Substitutions in a minibinder against non-specific lipid-transfer protein-like 1

Target, from Caenorhabditis elegans: MAFKSDVIFEEIKERIATDKEMVKKVGTSFRMTIAGADGKTKVWTIDAKSDTPYVGDDSSRPVEIEINIKDSDFIAIAAGKMKPDQAFMQGKMKLKGNIAKAMKLRTILDPKMLKAKL

Starting binder: SVYEERLRLYDESVKLMSEIEEAGKVDDESERKLNRIYGGLKRIKAAGTIRDPKILKNFLKLVDEVKDFYDEVNS

Predicted starting complex, target first:
């Protein structure tokens, strides 16, 4: 079963490639491990820190922030039904790395830009 | 409620830590906010009311990160 979040990561990939101001605002790097309903996981790397911004499956890139989250919770954030802050506080997000940097997800997962892709 | 207080302290913590890192220094207002926020977090931690292990882990992570800022300012 495909992950519903795949279309969101593809949109983030396009935005990282074309929106230099967003890359600058984010200024950090993530490894996102998405848990599907069937117990399988998918890993995405978002690098908005290096000179060569990147979104993809290359897990050899170092990252500052590691996040584990269910596909359904990730989609709820992208749809504007839940904020990243709420997901963290409710224990829906496992986080390694700096909390303030991790909340740059607000910029990446902006429902104003992503809700239409759902 | 305790959940609403935690969310408010969380939001204030993240905003303050970001501001301090961008500014590279802590002014008197930021120090007062930091002391109040850390005090609030310590009170919630001491109350021992958070039962969910995932929620508790993330809360303690927040407490620890704010403590690091507090210790740096007050060292």

The site is a largely helical surface where target F88, M89, I99, A100 and M103 form a nonpolar patch, bordered by polar side chains and accessible backbone. The 75-residue binder meets it with helices 1 and 3; every residue numbered 85 or higher belongs to the target. All structures and binding effects described here are computed predictions, not measurements. Each trial modifies the best design so far, called the parent, and is compared with it.

1. R6->I + K61->L replaces a helix 1 arginine hydrogen-bonded to the M89 backbone, and a helix 3 lysine that touches L95 and I99 and bonds to the G97 backbone. Predicted binding is essentially unchanged, and the parent stays. I6 still touches M89, L61 meets F88, and binder D11 gains a salt bridge to R106. New contacts may offset the lost hydrogen bonds.

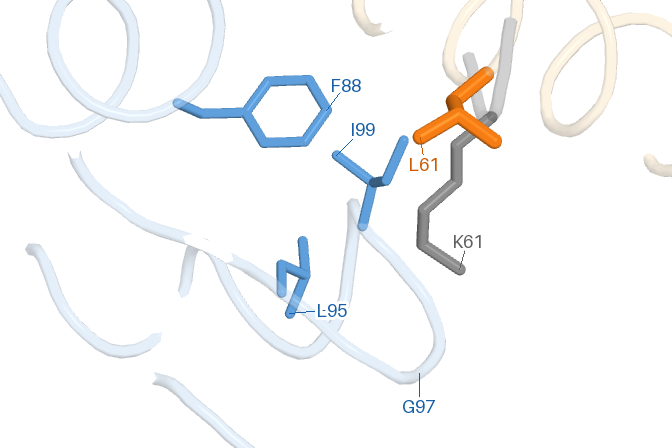
K61->L is shown with the old side chain gray, the new one orange, and target F88, L95, G97 and I99 blue. Each close-up shows one of several predicted models, with close polar atoms joined by dashes; the description keeps to bonds found in a majority of the models.

2. Y10->L + I55->T + N58->S alters both contact helices. Y10 lies across D85, F88, M89, I99 and M103, I55 touches Q90, and N58 hydrogen-bonds to the F88 and M93 backbones. The variant is predicted to bind far worse and is dropped. It cannot be placed reliably on the target; shrinking these side chains together may remove too much support.

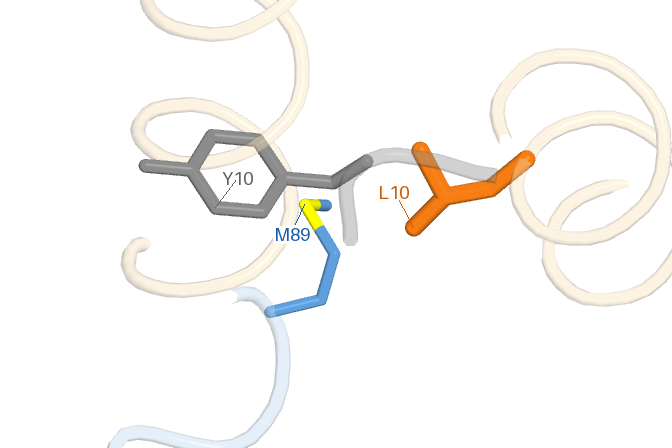
Y10->L is shown near target M89, with the old binder overlaid on the new pose.

3. Y10->F + S18->F + E21->L + N58->M changes Y10 and N58 again, along with helix 1 residues that graze A100 and N98, respectively. This is a far poorer predicted binder and is discarded. Its pose is uncertain, so the cause could be lost N58 hydrogen bonds, added bulk at position 18, or another of the changes.

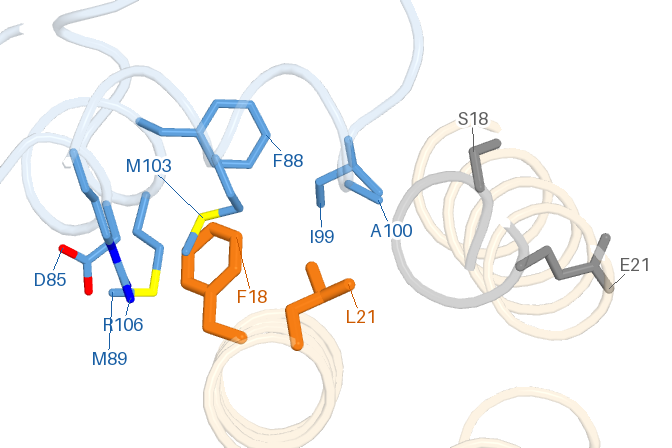
S18->F + E21->L is shown with target D85, F88, M89, I99, A100, M103 and R106, the old binder overlaid on the new pose.

4. Y10->L + I55->T replaces the tyrosine over the nonpolar patch and the isoleucine beside Q90, leaving N58 intact. The design is predicted to bind far worse, and the parent stands. No dependable pose emerges. In this background the pair is damaging even without N58->S, perhaps because the interface relies on the tyrosine's broad coverage.

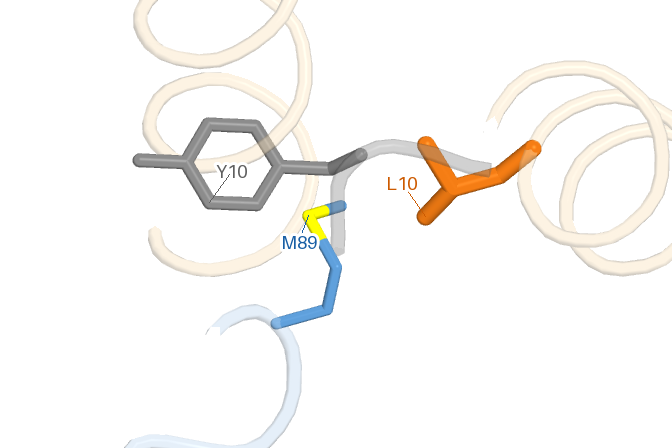
Y10->L appears beside target M89, with the old binder superimposed on the new pose.

5. Y3->F + S13->W changes helix 1, where Y3 only brushes Q90 and S13 has no lasting target contact. The variant is predicted to bind better and becomes the parent. F3 rests against M89 and Q90, W13 covers A100, and binder L7 now meets D85, Q86 and M89, although K61 loses its earlier contacts. Wider nonpolar coverage probably explains the gain, which cannot be assigned to either substitution alone.

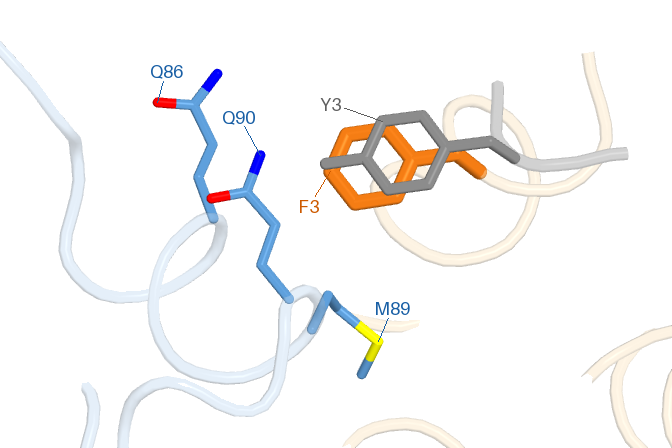
Y3->F is shown with target Q86, M89 and Q90.

6. Y10->L + V14->A + I55->T shrinks the tyrosine, which now also bonds to the I99 backbone, along with residues touching M103 and Q90, respectively. The result is a better predicted binder and is carried forward. L10 contacts D85, M89 and M103, A14 still reaches M103, and T55 hydrogen-bonds to the Q90 backbone. The pair that fails in trial 4 is here accompanied by F3, W13 and A14. The added aromatics may make the tyrosine dispensable, or alanine may let the helix settle differently.

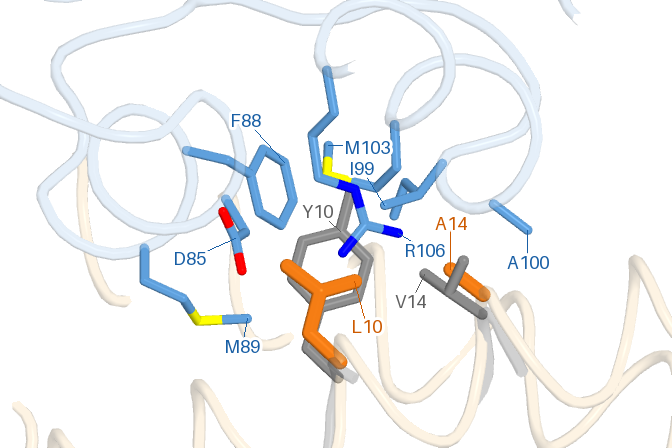
Y10->L + V14->A is shown with target D85, F88, M89, I99, A100, M103 and R106.

7. F3->D + R6->V + E65->Q replaces the ring against M89 and Q90, the arginine bonded to M89, and a helix 3 glutamate that lies along N98 and I99 and bonds to the I99 and A100 backbones. Predicted binding is about the same, so the parent remains. D3 disengages, V6 still touches M89, and Q65 bonds to the G97 and I99 backbones. New polar links from binder S18 and E21 to K104 may compensate for the lost ring.

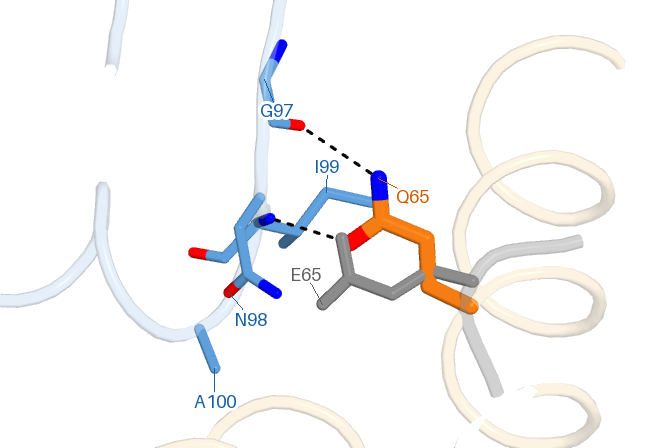
E65->Q is shown with target G97, N98, I99 and A100.

8. D11->W + S18->D + T55->Y + K61->E removes an aspartate that sits near the like-charged D85 but pairs with R106. S18 grazes K104, while T55 and K61 bond to the Q90 and L95 backbones, respectively. The variant is predicted to bind far worse and is set aside. W11 contacts D85, M103 and R106, D18 pairs with K104, and Y55 touches Q90. These gains apparently cannot replace the R106 salt bridge and the backbone bonds lost at binder positions 6, 55, 58 and 61.

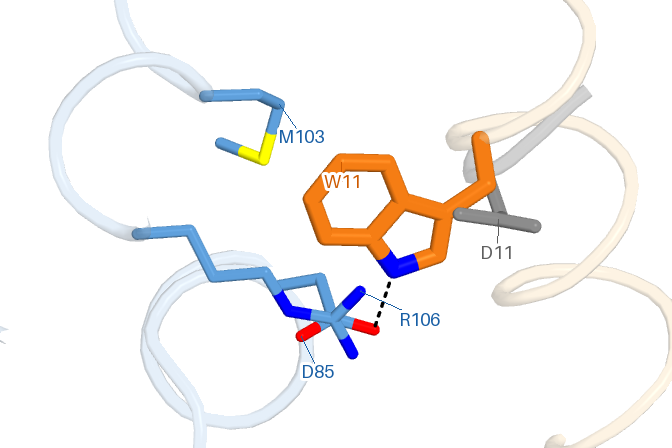
D11->W is shown with target D85, M103 and R106.

9. S18->A + K25->Y + D28->K + Y38->F changes the serine near K104 and loop and helix 2 residues with no persistent target contact. Predicted binding hardly moves, and the parent is retained. None of the new side chains engages the target, which likely explains the tolerance.

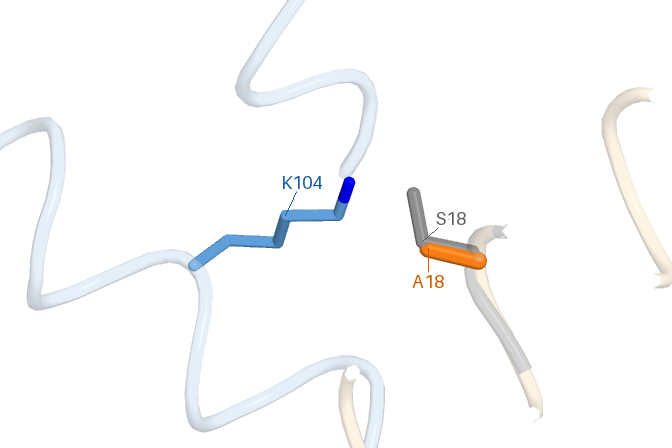
S18->A is shown with target K104.

10. R6->I + D52->N + K61->L + V63->Y replaces R6 and K61, bonded to the M89 and L95 backbones, and two residues outside the interface. This slightly better predicted binder becomes the parent. I6 lies against M89, L61 skims I99, and N52 and Y63 stay clear of the target. Binder S18 gains a bond to K104, and the T55 backbone bond shifts from Q90 to M89. Small adjustments in fit may account for the gain.

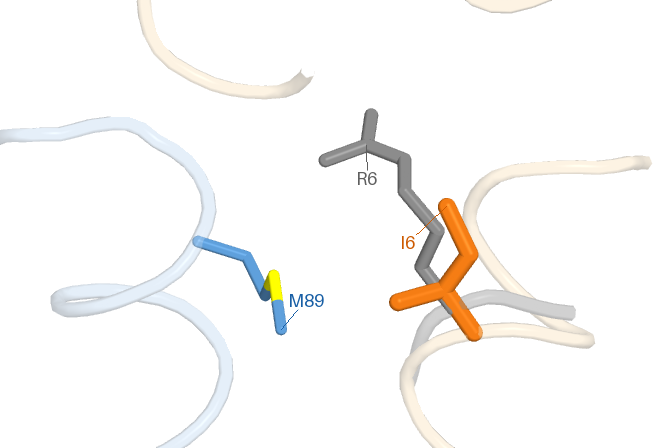
R6->I is shown with target M89.

11. I6->R + W13->S + E19->D changes the residues against M89 and A100, plus a noncontacting glutamate in helix 1. The design is predicted to bind far worse and is not kept. R6 regains its backbone bond, but S13 does not reach A100, L10 loses M89, and A14 loses M103. Since replacing R6 accompanies little change in trials 1, 7 and 10, losing tryptophan is the likeliest cause, though it is not tested alone.

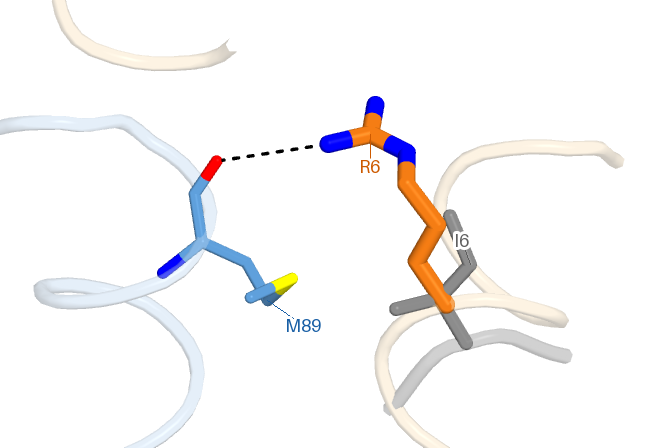
I6->R is shown with target M89.

12. L10->W + K54->M + L62->M + E65->T alters the leucine over D85, M89 and M103 and part of helix 3. There K54 touches G91, L62 touches M89 and I99, and E65 bonds to N98 and the I99 and A100 backbones. A far poorer predicted binder results, leaving the parent in place. W10 spreads over the patch and M54 retains G91, but M62 loses I99, T65 scarcely reaches it, and binder W13 and M17 leave A100. Threonine is probably too short for the glutamate's bonds, and W10 may displace helix 1.

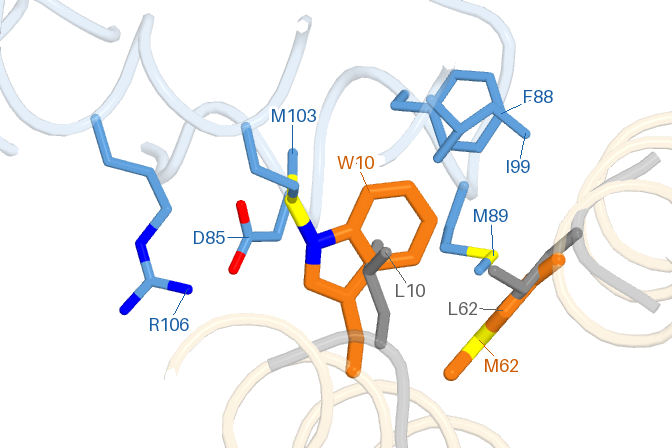
L10->W + L62->M is shown with target D85, F88, M89, I99, M103 and R106.

13. T55->R + L61->V replaces the threonine bonded to the M89 backbone and the leucine skimming I99. The variant is predicted to bind about equally well, and the parent stays. Both new side chains make only glancing contact, while binder N58 gains a bond to the M89 backbone, possibly standing in for the threonine's.

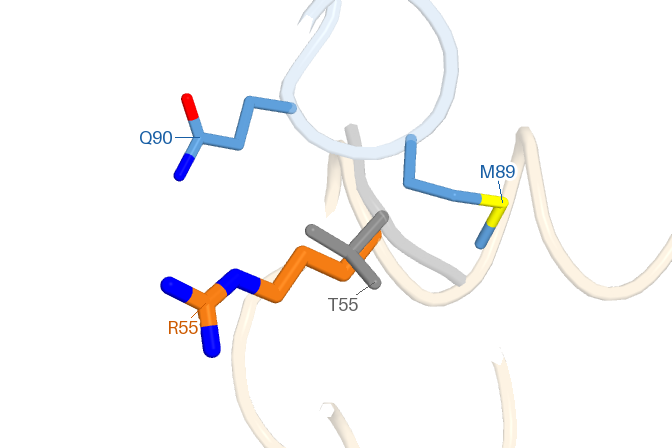
T55->R is shown with target M89 and Q90.

14. R36->K + T49->N + D68->N + S75->N changes residues in helices 2 and 3 and the loops, none in sustained contact with the target. Predicted binding is similar, and the substitutions are not adopted. The replacements also lie outside the interface, where mild polar exchanges presumably matter little.

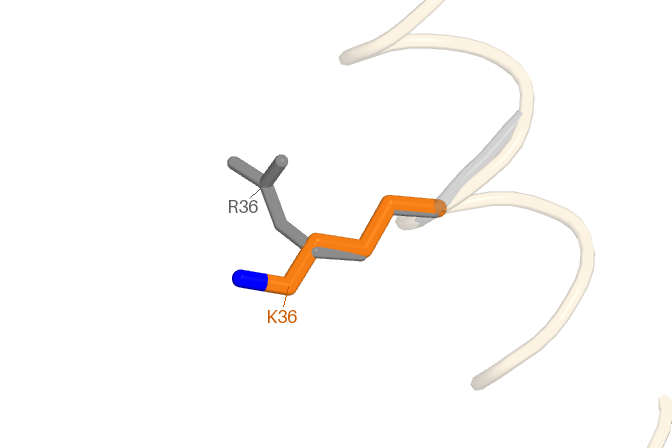
R36->K is shown, with no target residue near enough to draw.

15. I6->M + M17->W + T55->D + E65->M changes the residues against M89 and A100, the threonine bonded to M89, and the glutamate bonded along N98 to A100. The variant is predicted to bind far worse and is rejected. M6 retains M89, W17 meets N98 and A100, and M65 touches N98 and I99, but neither D55 nor M65 hydrogen-bonds to the target. Nonpolar contact seems a poor replacement for the E65 bonds, although the other substitutions may contribute.

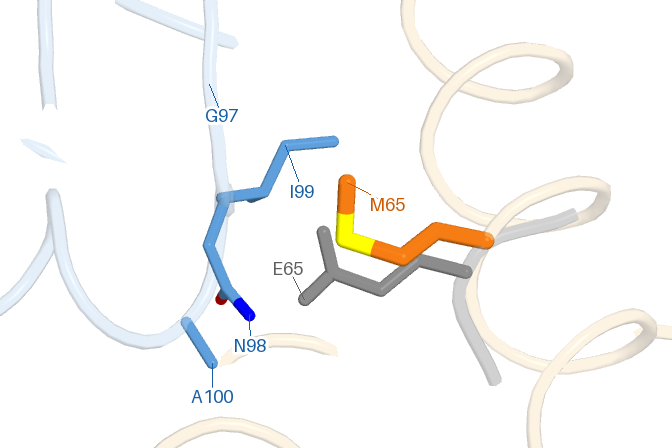
E65->M is shown with target G97, N98, I99 and A100.

The best design comes from trial 10 and carries Y3->F + R6->I + Y10->L + S13->W + V14->A + D52->N + I55->T + K61->L + V63->Y. It is predicted to bind far better than the starting binder, with a confidently modelled interface.

Final binder: SVFEEILRLLDEWAKLMSEIEEAGKVDDESERKLNRIYGGLKRIKAAGTIRNPKTLKNFLLLYDEVKDFYDEVNS

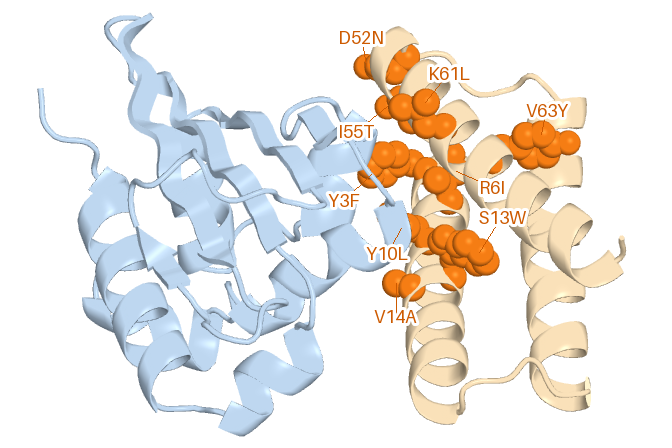
The final complex is shown with the target pale blue, the binder pale orange, and side chains that differ from the start as orange spheres.

The predictions favor a long nonpolar face on binder helix 1: F3, I6 and L7 around target M89, L10 and a small A14 against M103, and W13 and M17 over A100. The large ring at 13 appears especially useful, whereas positions 3 and 6 are more forgiving. Leucine at 10 is favored only in designs that also carry W13 and A14. On helix 3, L62 covers M89 and I99.

Around this core, the predictions favor polar partners: D11 for target R106, N58 for the F88 backbone, and glutamate or glutamine at 65 for the backbone around I99. Position 55 accepts threonine or arginine, and position 61 lysine, leucine or valine. They disfavor designs that shrink W13, put threonine or methionine at 65, or put tryptophan at 10 or 11, though each of these warnings rests on substitutions made in combination.